Reading a nanobody interface on a DUF6973 domain, mutant by mutant

Tryptophan is the bulkiest of the natural side chains, flat and largely greasy, and one sits on a helix at the site discussed here. Around it the target offers other greasy helical residues, a few polar ones and a tyrosine. The target is a DUF6973 domain-containing protein from Bacillus, and the binder is a nanobody, a single antibody domain that reaches out with three variable loops, CDR1 to CDR3. Structure predictions, not laboratory measurements, supply every structure and every binding effect described below, so whether any of these designs really binds is unknown.

Target sequence: MNMAKAYYPSSTHNGKGDAFRHSYWNALMCKSIGCSNAKIVADNHERYNPGPQKEHDMDYYNNQKGRDMYQWRVHNGWSVSPQAMADNLRQDIRNGLLKYISYQYDSNGSLWWTNQ

Starting nanobody, the first parent sequence: EVQLQESGGGLVQAGGSLRLSCAASGRTFSTSAMGWFRQAPGKEREFVAEIILKNDITYYADSVKGRFTISRDNAKNTVYLQMNSLKPEDTAVYYCAAFDYDSPLYLYWGQGTQVTVSS

This is the structural model for those sequences.
């Protein structure tokens, strides 16, 4: 079972679980192929999915935050193990550093910070 | 787990063609995408091409556009890279990759196949 579902079992599509999944996927790609290649692959995947602009904005943002977190850990000499990066992103989500879509006040959804 | 096996590499003269194959096993072809990367001696691995498995949309690195074509065969769980108009700078080990949202790693690699383009 994927890590996003384990950490965010109540999250729906475009929720905080999706924020984790997109950012974590990008961090793992940075580790495997470098962040330049990771951006190419992530952008390709986003471009083939038509949908509302706010979902694209959310996904591009969270994808970049995953790559940024990887680069920050490397810059500081911190571990880039899969678990260390997952823990960092969970904390980033708790601290409101990623975005998700909430339908609480707008049936079409709106962008929110992950601590809201 | 997904296991990937590349084949079809070899030695070819500049201007020639090769067709690489990547056979996938373990999981179905319902994964998100498959693609090819390459690594020349002393260089970092670089993106070559990708196919999105749900709709067959393809993407290419600028250096190979118009010369390389990625395709797949749903019946055989196999992805192909047709390489035409080969140049010496295409010499590299070519790696197949698969992207799987259901895997905690999201990325699987093959062992690679050598392509050498002589002048």

Numbers simply count along each chain, rather than following an antibody numbering scheme. The tryptophan is the target's W25. In the starting model, the nanobody's framework residues F37, F47 and W109 cover the target's I33, N37 and I40, while the backbone of R45 hydrogen-bonds to N37. In CDR2, E50 hydrogen-bonds to N44 and H45, I52 and N55 rest on Y48, and Y59 reaches N44 and R47. In CDR3, F99 touches V41 and L107 touches S32.

1. What happens when Y59W in CDR2 and Y106M in CDR3 are made together? This mutant is far less likely to bind than the parent sequence, by the model. In the parent, Y59 lies against the target's N44 and R47 and its side chain hydrogen-bonds to the backbone of N44, whereas Y106 has no lasting contact. The mutant's placement is too uncertain to show what W59 or M106 does. Tryptophan lacks tyrosine's hydroxyl, which may matter at 59, but the two mutations are not separated. The parent stays.

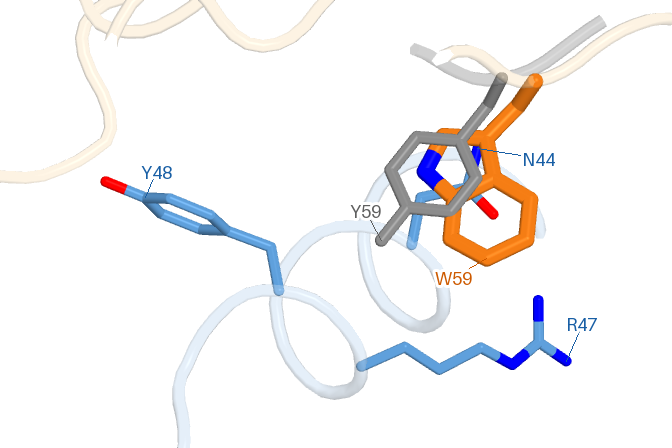
Close-up of Y59W, with the old side chain in gray, the new one in orange and the target's N44, R47 and Y48 in blue. In every panel, a dashed line is a polar contact in that particular model; only those that persist from model to model count as bonds in the text.

2. How does the parent respond to E50K in CDR2 with L107W in CDR3? It is predicted to be strongly harmful. E50 hydrogen-bonds to the target's N44 and H45, and L107 rests on S32; neither replacement has a dependable position in the model. Lysine reverses the charge at 50, so a plausible inference is that it disturbs this polar pairing. The much larger W107 could also contribute, and nothing here divides the blame. The parent is unchanged.

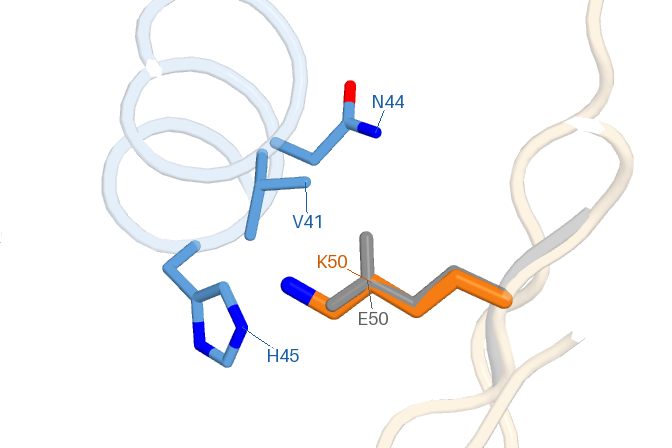
Close-up of E50K, laid onto the earlier design's pose, with the target's V41, N44 and H45.

3. What do I52L in CDR2 and Y106D in CDR3 do as a pair? The mutant underperforms the parent in silico, by a plain margin. I52 lies against the target's Y48, while Y106 still has no settled partner. The model cannot place the mutant reliably, so the new contacts are unreadable. Leucine is as greasy as isoleucine and differs mainly in shape, whereas aspartate brings a negative charge; the contacts do not say which change matters. Neither mutation is kept.

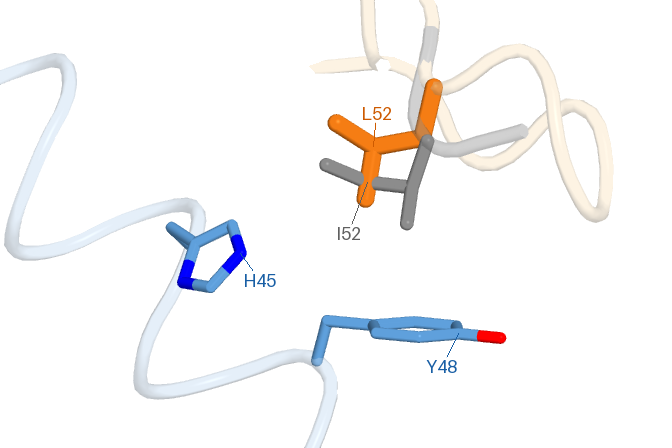
Close-up of I52L, with the target's H45 and Y48.

4. What if Y101 in CDR3 becomes arginine, Y101R, with nothing else altered? The prediction finds it harmless, about level with the parent. Y101 only grazes the target's R21 and W25. R101 comes near R21, placing two positive charges close together, which is normally unfavorable. Elsewhere, I52 gains a contact with H45, and this may offset the cost, though that is an inference. With no clear gain, the parent sequence keeps its tyrosine.

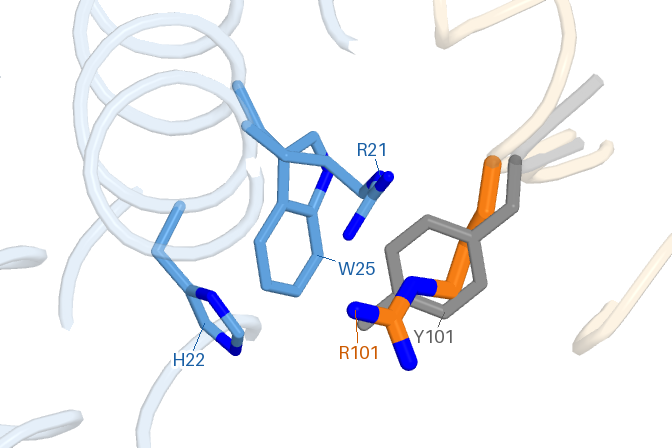
Close-up of Y101R, with the target's R21, H22 and W25.

5. How does the parent fare with two neighboring CDR3 mutations, D102S and S103R? The mutant comes out ahead in the prediction. Neither original residue has a steady target contact; S102 has none either, and R103 merely brushes L28. The visible gains lie nearby: F99 meets H45, the backbone of P104 hydrogen-bonds to W25, and L105 settles on M29. Perhaps the pair helps the loop adopt a better shape, but their separate shares are unknown. Both mutations are carried into the new parent sequence.

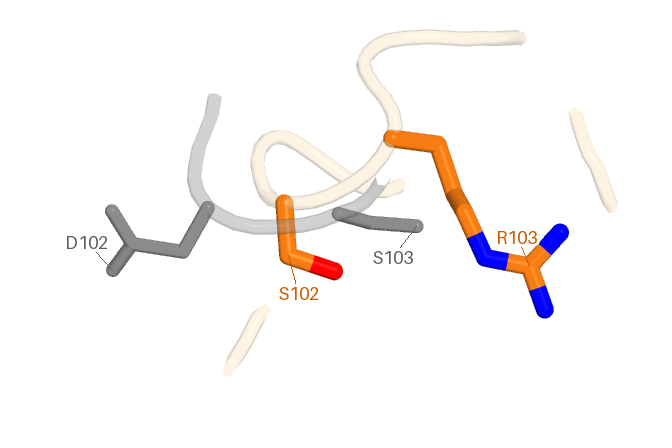
Close-up of D102S and S103R, where no target residue is close enough to be drawn.

6. What follows from L105P in CDR3, made alone? The modelled interaction gets much weaker. In the current parent, L105 nestles against the target's L28 and M29, a greasy side chain on two greasy neighbors. P105 has no trustworthy position. Proline is also nonpolar, but it is more compact and stiffens the chain, so the likely inference is that it cannot stand in for leucine here. L105 remains.

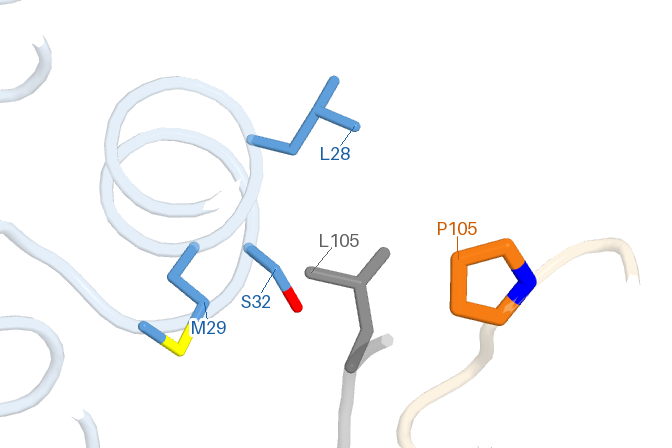
Close-up of L105P, laid onto the earlier design's pose, with the target's L28, M29 and S32.

7. Does methionine, in L105M, serve at the same position? The mutant falls far behind the parent in the prediction. L105 again starts on the target's L28 and M29, and the model does not settle where M105 goes. Methionine is greasy and similar in size to leucine, so lost greasiness is a poor explanation. Leucine's branched shape may matter, but the contacts themselves do not explain so large a drop. The parent sequence stands.

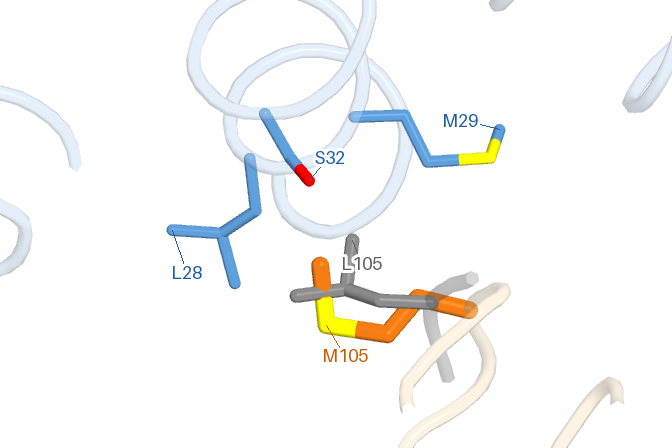
Close-up of L105M, with the target's L28, M29 and S32.

8. What is the effect of P104A together with Y106F, on either side of L105? By the model, this mutant is far less likely to bind. P104 covers the target's W25 and its backbone hydrogen-bonds there, while Y106 now lies on V41. Neither new residue can be located with confidence. Alanine offers less surface to W25, and phenylalanine gives up tyrosine's hydroxyl; either loss might contribute, but the pair does not separate them. Both original residues stay.

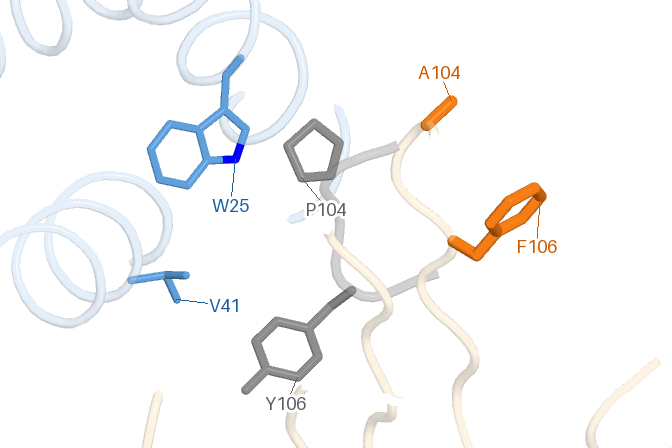
Close-up of P104A and Y106F, laid onto the earlier design's pose, with the target's W25 and V41.

9. What if L105P is combined with N55D in CDR2? The combination is predicted to be severely harmful. N55 sits against the target's Y48 and L105 against L28 and M29; in the mutant, both positions become unclear. L105P is already strongly unfavorable alone in this same parent, so it may account for much of the fall. Whether the negative charge of D55 adds to it cannot be told. The parent goes on unaltered.

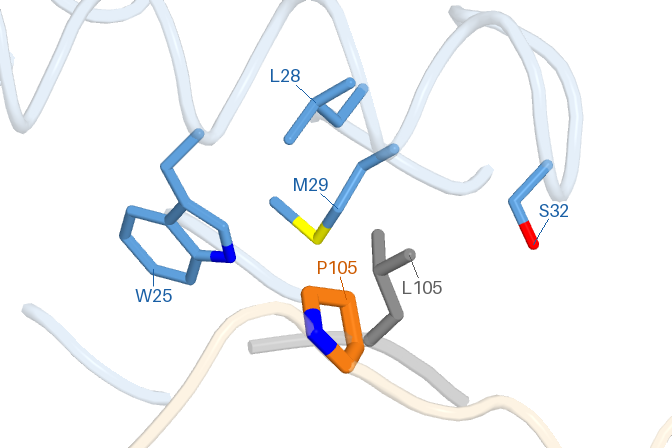
Close-up of L105P, laid onto the earlier design's pose, with the target's W25, L28, M29 and S32.

10. Can an aromatic side chain take over from leucine, as in L105Y? The mutant greatly underperforms the parent in silico. L105's contacts with the target's L28 and M29 are replaced by no arrangement the model can vouch for. Tyrosine is bigger and carries a polar hydroxyl, so the inference is that it suits this small greasy patch poorly. Leucine is retained.

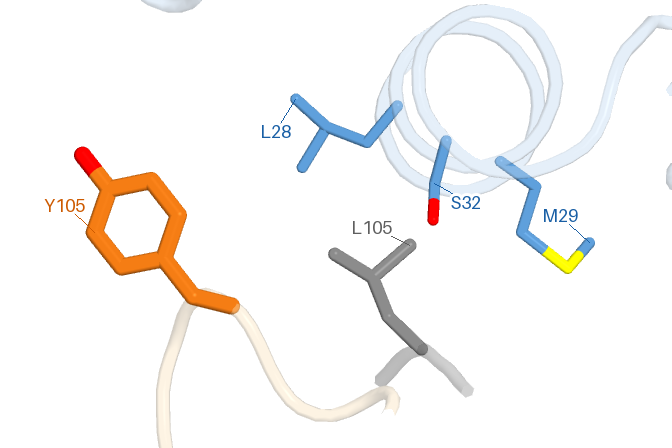
Close-up of L105Y, laid onto the earlier design's pose, with the target's L28, M29 and S32.

11. What do Y59L in CDR2 and L105D in CDR3 do together? The modelled interaction weakens severely. Y59 contacts the target's N44 and hydrogen-bonds to its backbone, and L105 covers L28 and M29. No reliable contacts can be read for L59 or D105. Leucine cannot make the side-chain hydrogen bond of Y59, and aspartate puts a charge beside greasy residues. Both changes look unfavorable by inference, but their effects are not isolated. Neither is adopted.

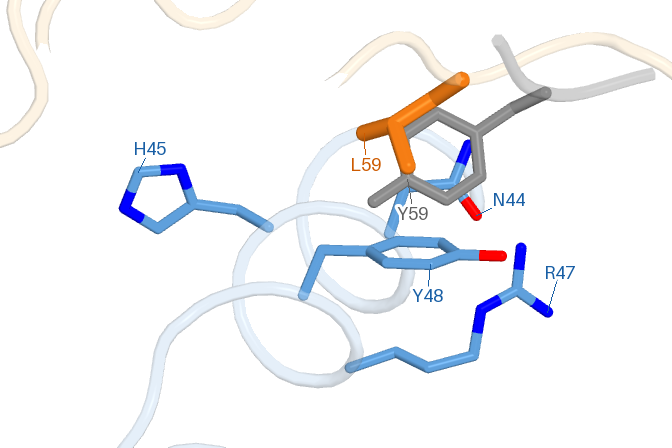
Close-up of Y59L, with the target's N44, H45, R47 and Y48.

12. How does Y106R in CDR3 behave by itself? It is predicted to be highly harmful. Y106 rests on the target's V41 in this parent, and R106 finds no position the model supports firmly. Arginine is long and positively charged, whereas V41 is small and greasy, so poor chemical matching is a reasonable inference. The parent keeps Y106.

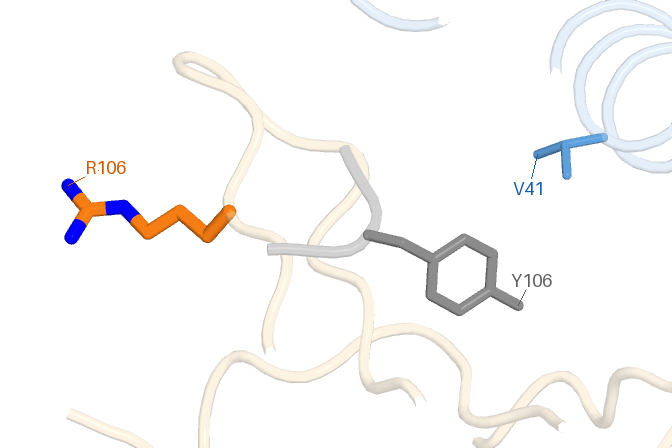
Close-up of Y106R, laid onto the earlier design's pose, with the target's V41.

13. What happens with N55D in CDR2 and R103Y in CDR3? This mutant lands far behind in the prediction. N55 touches the target's Y48, while R103 has only a faint contact with L28. The mutant's interface is unresolved, so neither D55 nor Y103 can be assigned a role. One mutation adds a negative charge and the other removes a positive one; that shift may be unwelcome, but the contacts do not establish it. N55 and R103 stay in place.

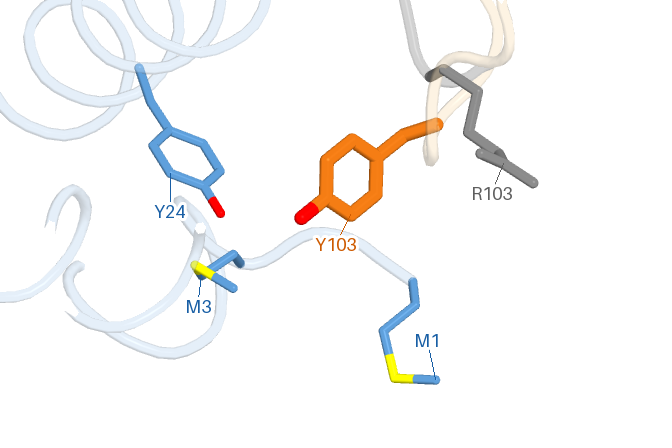
Close-up of R103Y, laid onto the earlier design's pose, with the target's M1, M3 and Y24.

14. What does T58P do in CDR2? The mutant outperforms the parent in silico. Neither T58 nor P58 has a steady contact with the target, so any benefit must be indirect. Framework residue F47 gains a contact with the target's V41. Proline is stiffer than threonine and may steady the loop, though this is only an inference. T58P joins D102S and S103R in the new parent sequence.

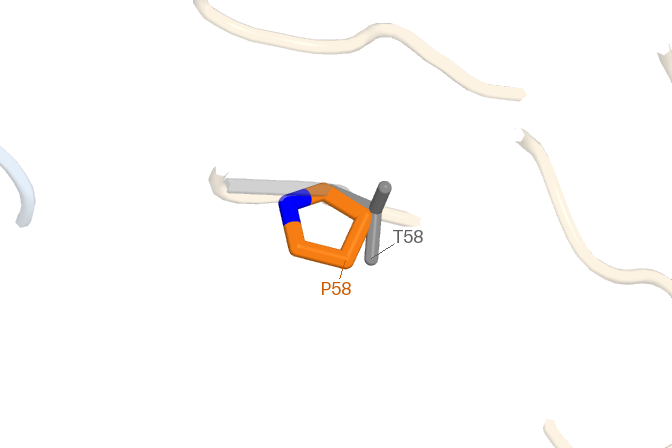
Close-up of T58P, where no target residue is close enough to be drawn.

15. What is the result of T31I in CDR1 with Y101K in CDR3? By the model, the mutant is far less likely to bind. Neither T31 nor Y101 has a steady target contact in this parent, and neither replacement can be placed securely. The contacts therefore do not explain the loss. One mutation adds a greasy side chain and the other a positive charge, but which does the damage remains open. T31 and Y101 are kept.

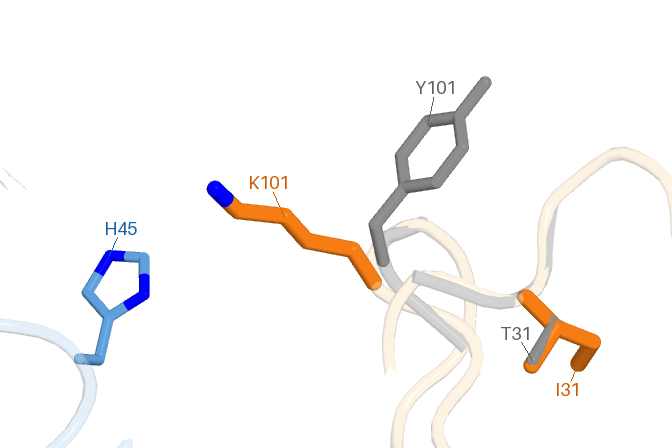
Close-up of Y101K and T31I, laid onto the earlier design's pose, with the target's H45.

16. How does the parent respond to N55G in CDR2 and L107A in CDR3? The modelled interaction gets stronger. N55 hydrogen-bonds to the target's Y48 in this parent, and G55, having no side chain to offer, makes no steady contact. L107 has none before the change, and A107 has none after it. However, the backbone of neighboring K54 now hydrogen-bonds to Y48, which may make up for the lost bond. The benefit belongs to the pair, and both mutations enter the parent sequence.

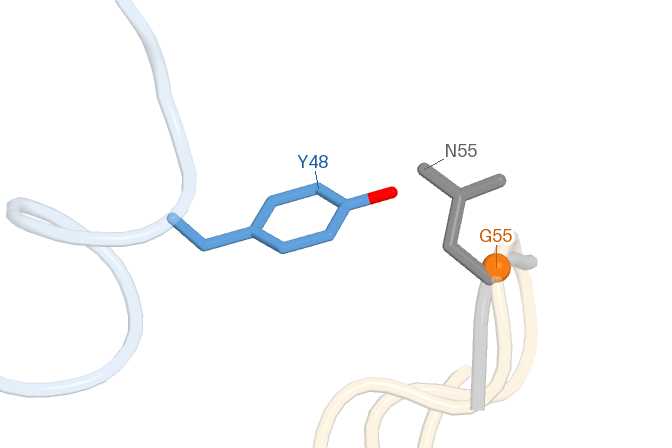
Close-up of N55G, with the target's Y48.

17. What if two greasy CDR3 residues are exchanged, F99M and L105F? The mutant is predicted to be greatly harmful. F99 touches the target's W25 and H45; M99 keeps H45 but loses W25. F105 still meets L28 and M29, just as L105 does. There are even gains: Y59 hydrogen-bonds to the backbone of N44, and Y106 contacts I33 while its backbone hydrogen-bonds to S32. Losing an aromatic partner for W25 may matter, but the contacts do not fully explain the result. The parent is retained.

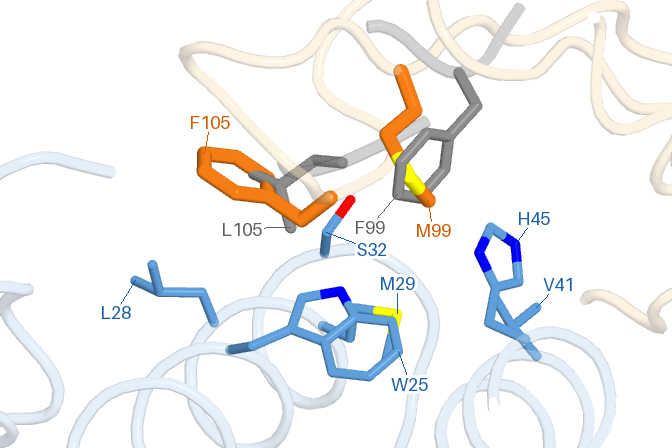
Close-up of L105F and F99M, with the target's W25, L28, M29, S32, V41 and H45.

The overall best is therefore the parent sequence carrying D102S, S103R, T58P, N55G and L107A. It is far more likely to bind than the starting nanobody, by the model, and its interface is predicted with confidence.

Final nanobody: EVQLQESGGGLVQAGGSLRLSCAASGRTFSTSAMGWFRQAPGKEREFVAEIILKGDIPYYADSVKGRFTISRDNAKNTVYLQMNSLKPEDTAVYYCAAFDYSRPLYAYWGQGTQVTVSS

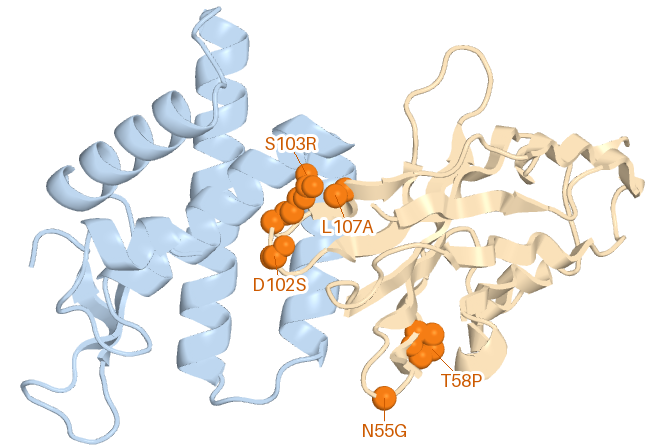
The whole final complex, with the target in pale blue, the binder in pale orange and the side chains that differ from the start as orange spheres.

What does this target want from a binder? The predictions favor a greasy CDR3 surface. F99 and P104 meet the target's W25, and P104 also touches M1. L105 covers L28 and M29, and Y106 rests on V41. Leucine at 105 is the clearest preference: proline, methionine and tyrosine are each strongly unfavorable there alone, so greasiness by itself is not enough. At 106, keep tyrosine and avoid arginine; the other replacements also do poorly, but only alongside second mutations. The cases for F99 and P104 likewise rest on paired changes.

CDR2 calls for more polar chemistry. The final model has E50 hydrogen-bonding to N44 and H45, Y59 to the backbone of Y48, and the backbone of K54 to Y48, while I52 and I57 add greasy contacts. An acidic residue at 50 and tyrosine at 59 are the sensible choices, although their replacements are tested only in pairs. Glycine at 55 is favored together with alanine at 107, whereas aspartate at 55 appears only in failing pairs.

Support away from direct contact also counts. Proline at 58 is favored on its own, and serine at 102 with arginine at 103 is favored as a pair. Arginine at 101 is neutral in the starting background, which is no promise for lysine there later. The framework residues F37, R45, F47 and W109 hold the I33, N37, I40 and V41 side of the site; they are never varied here, so keeping them is the cautious choice.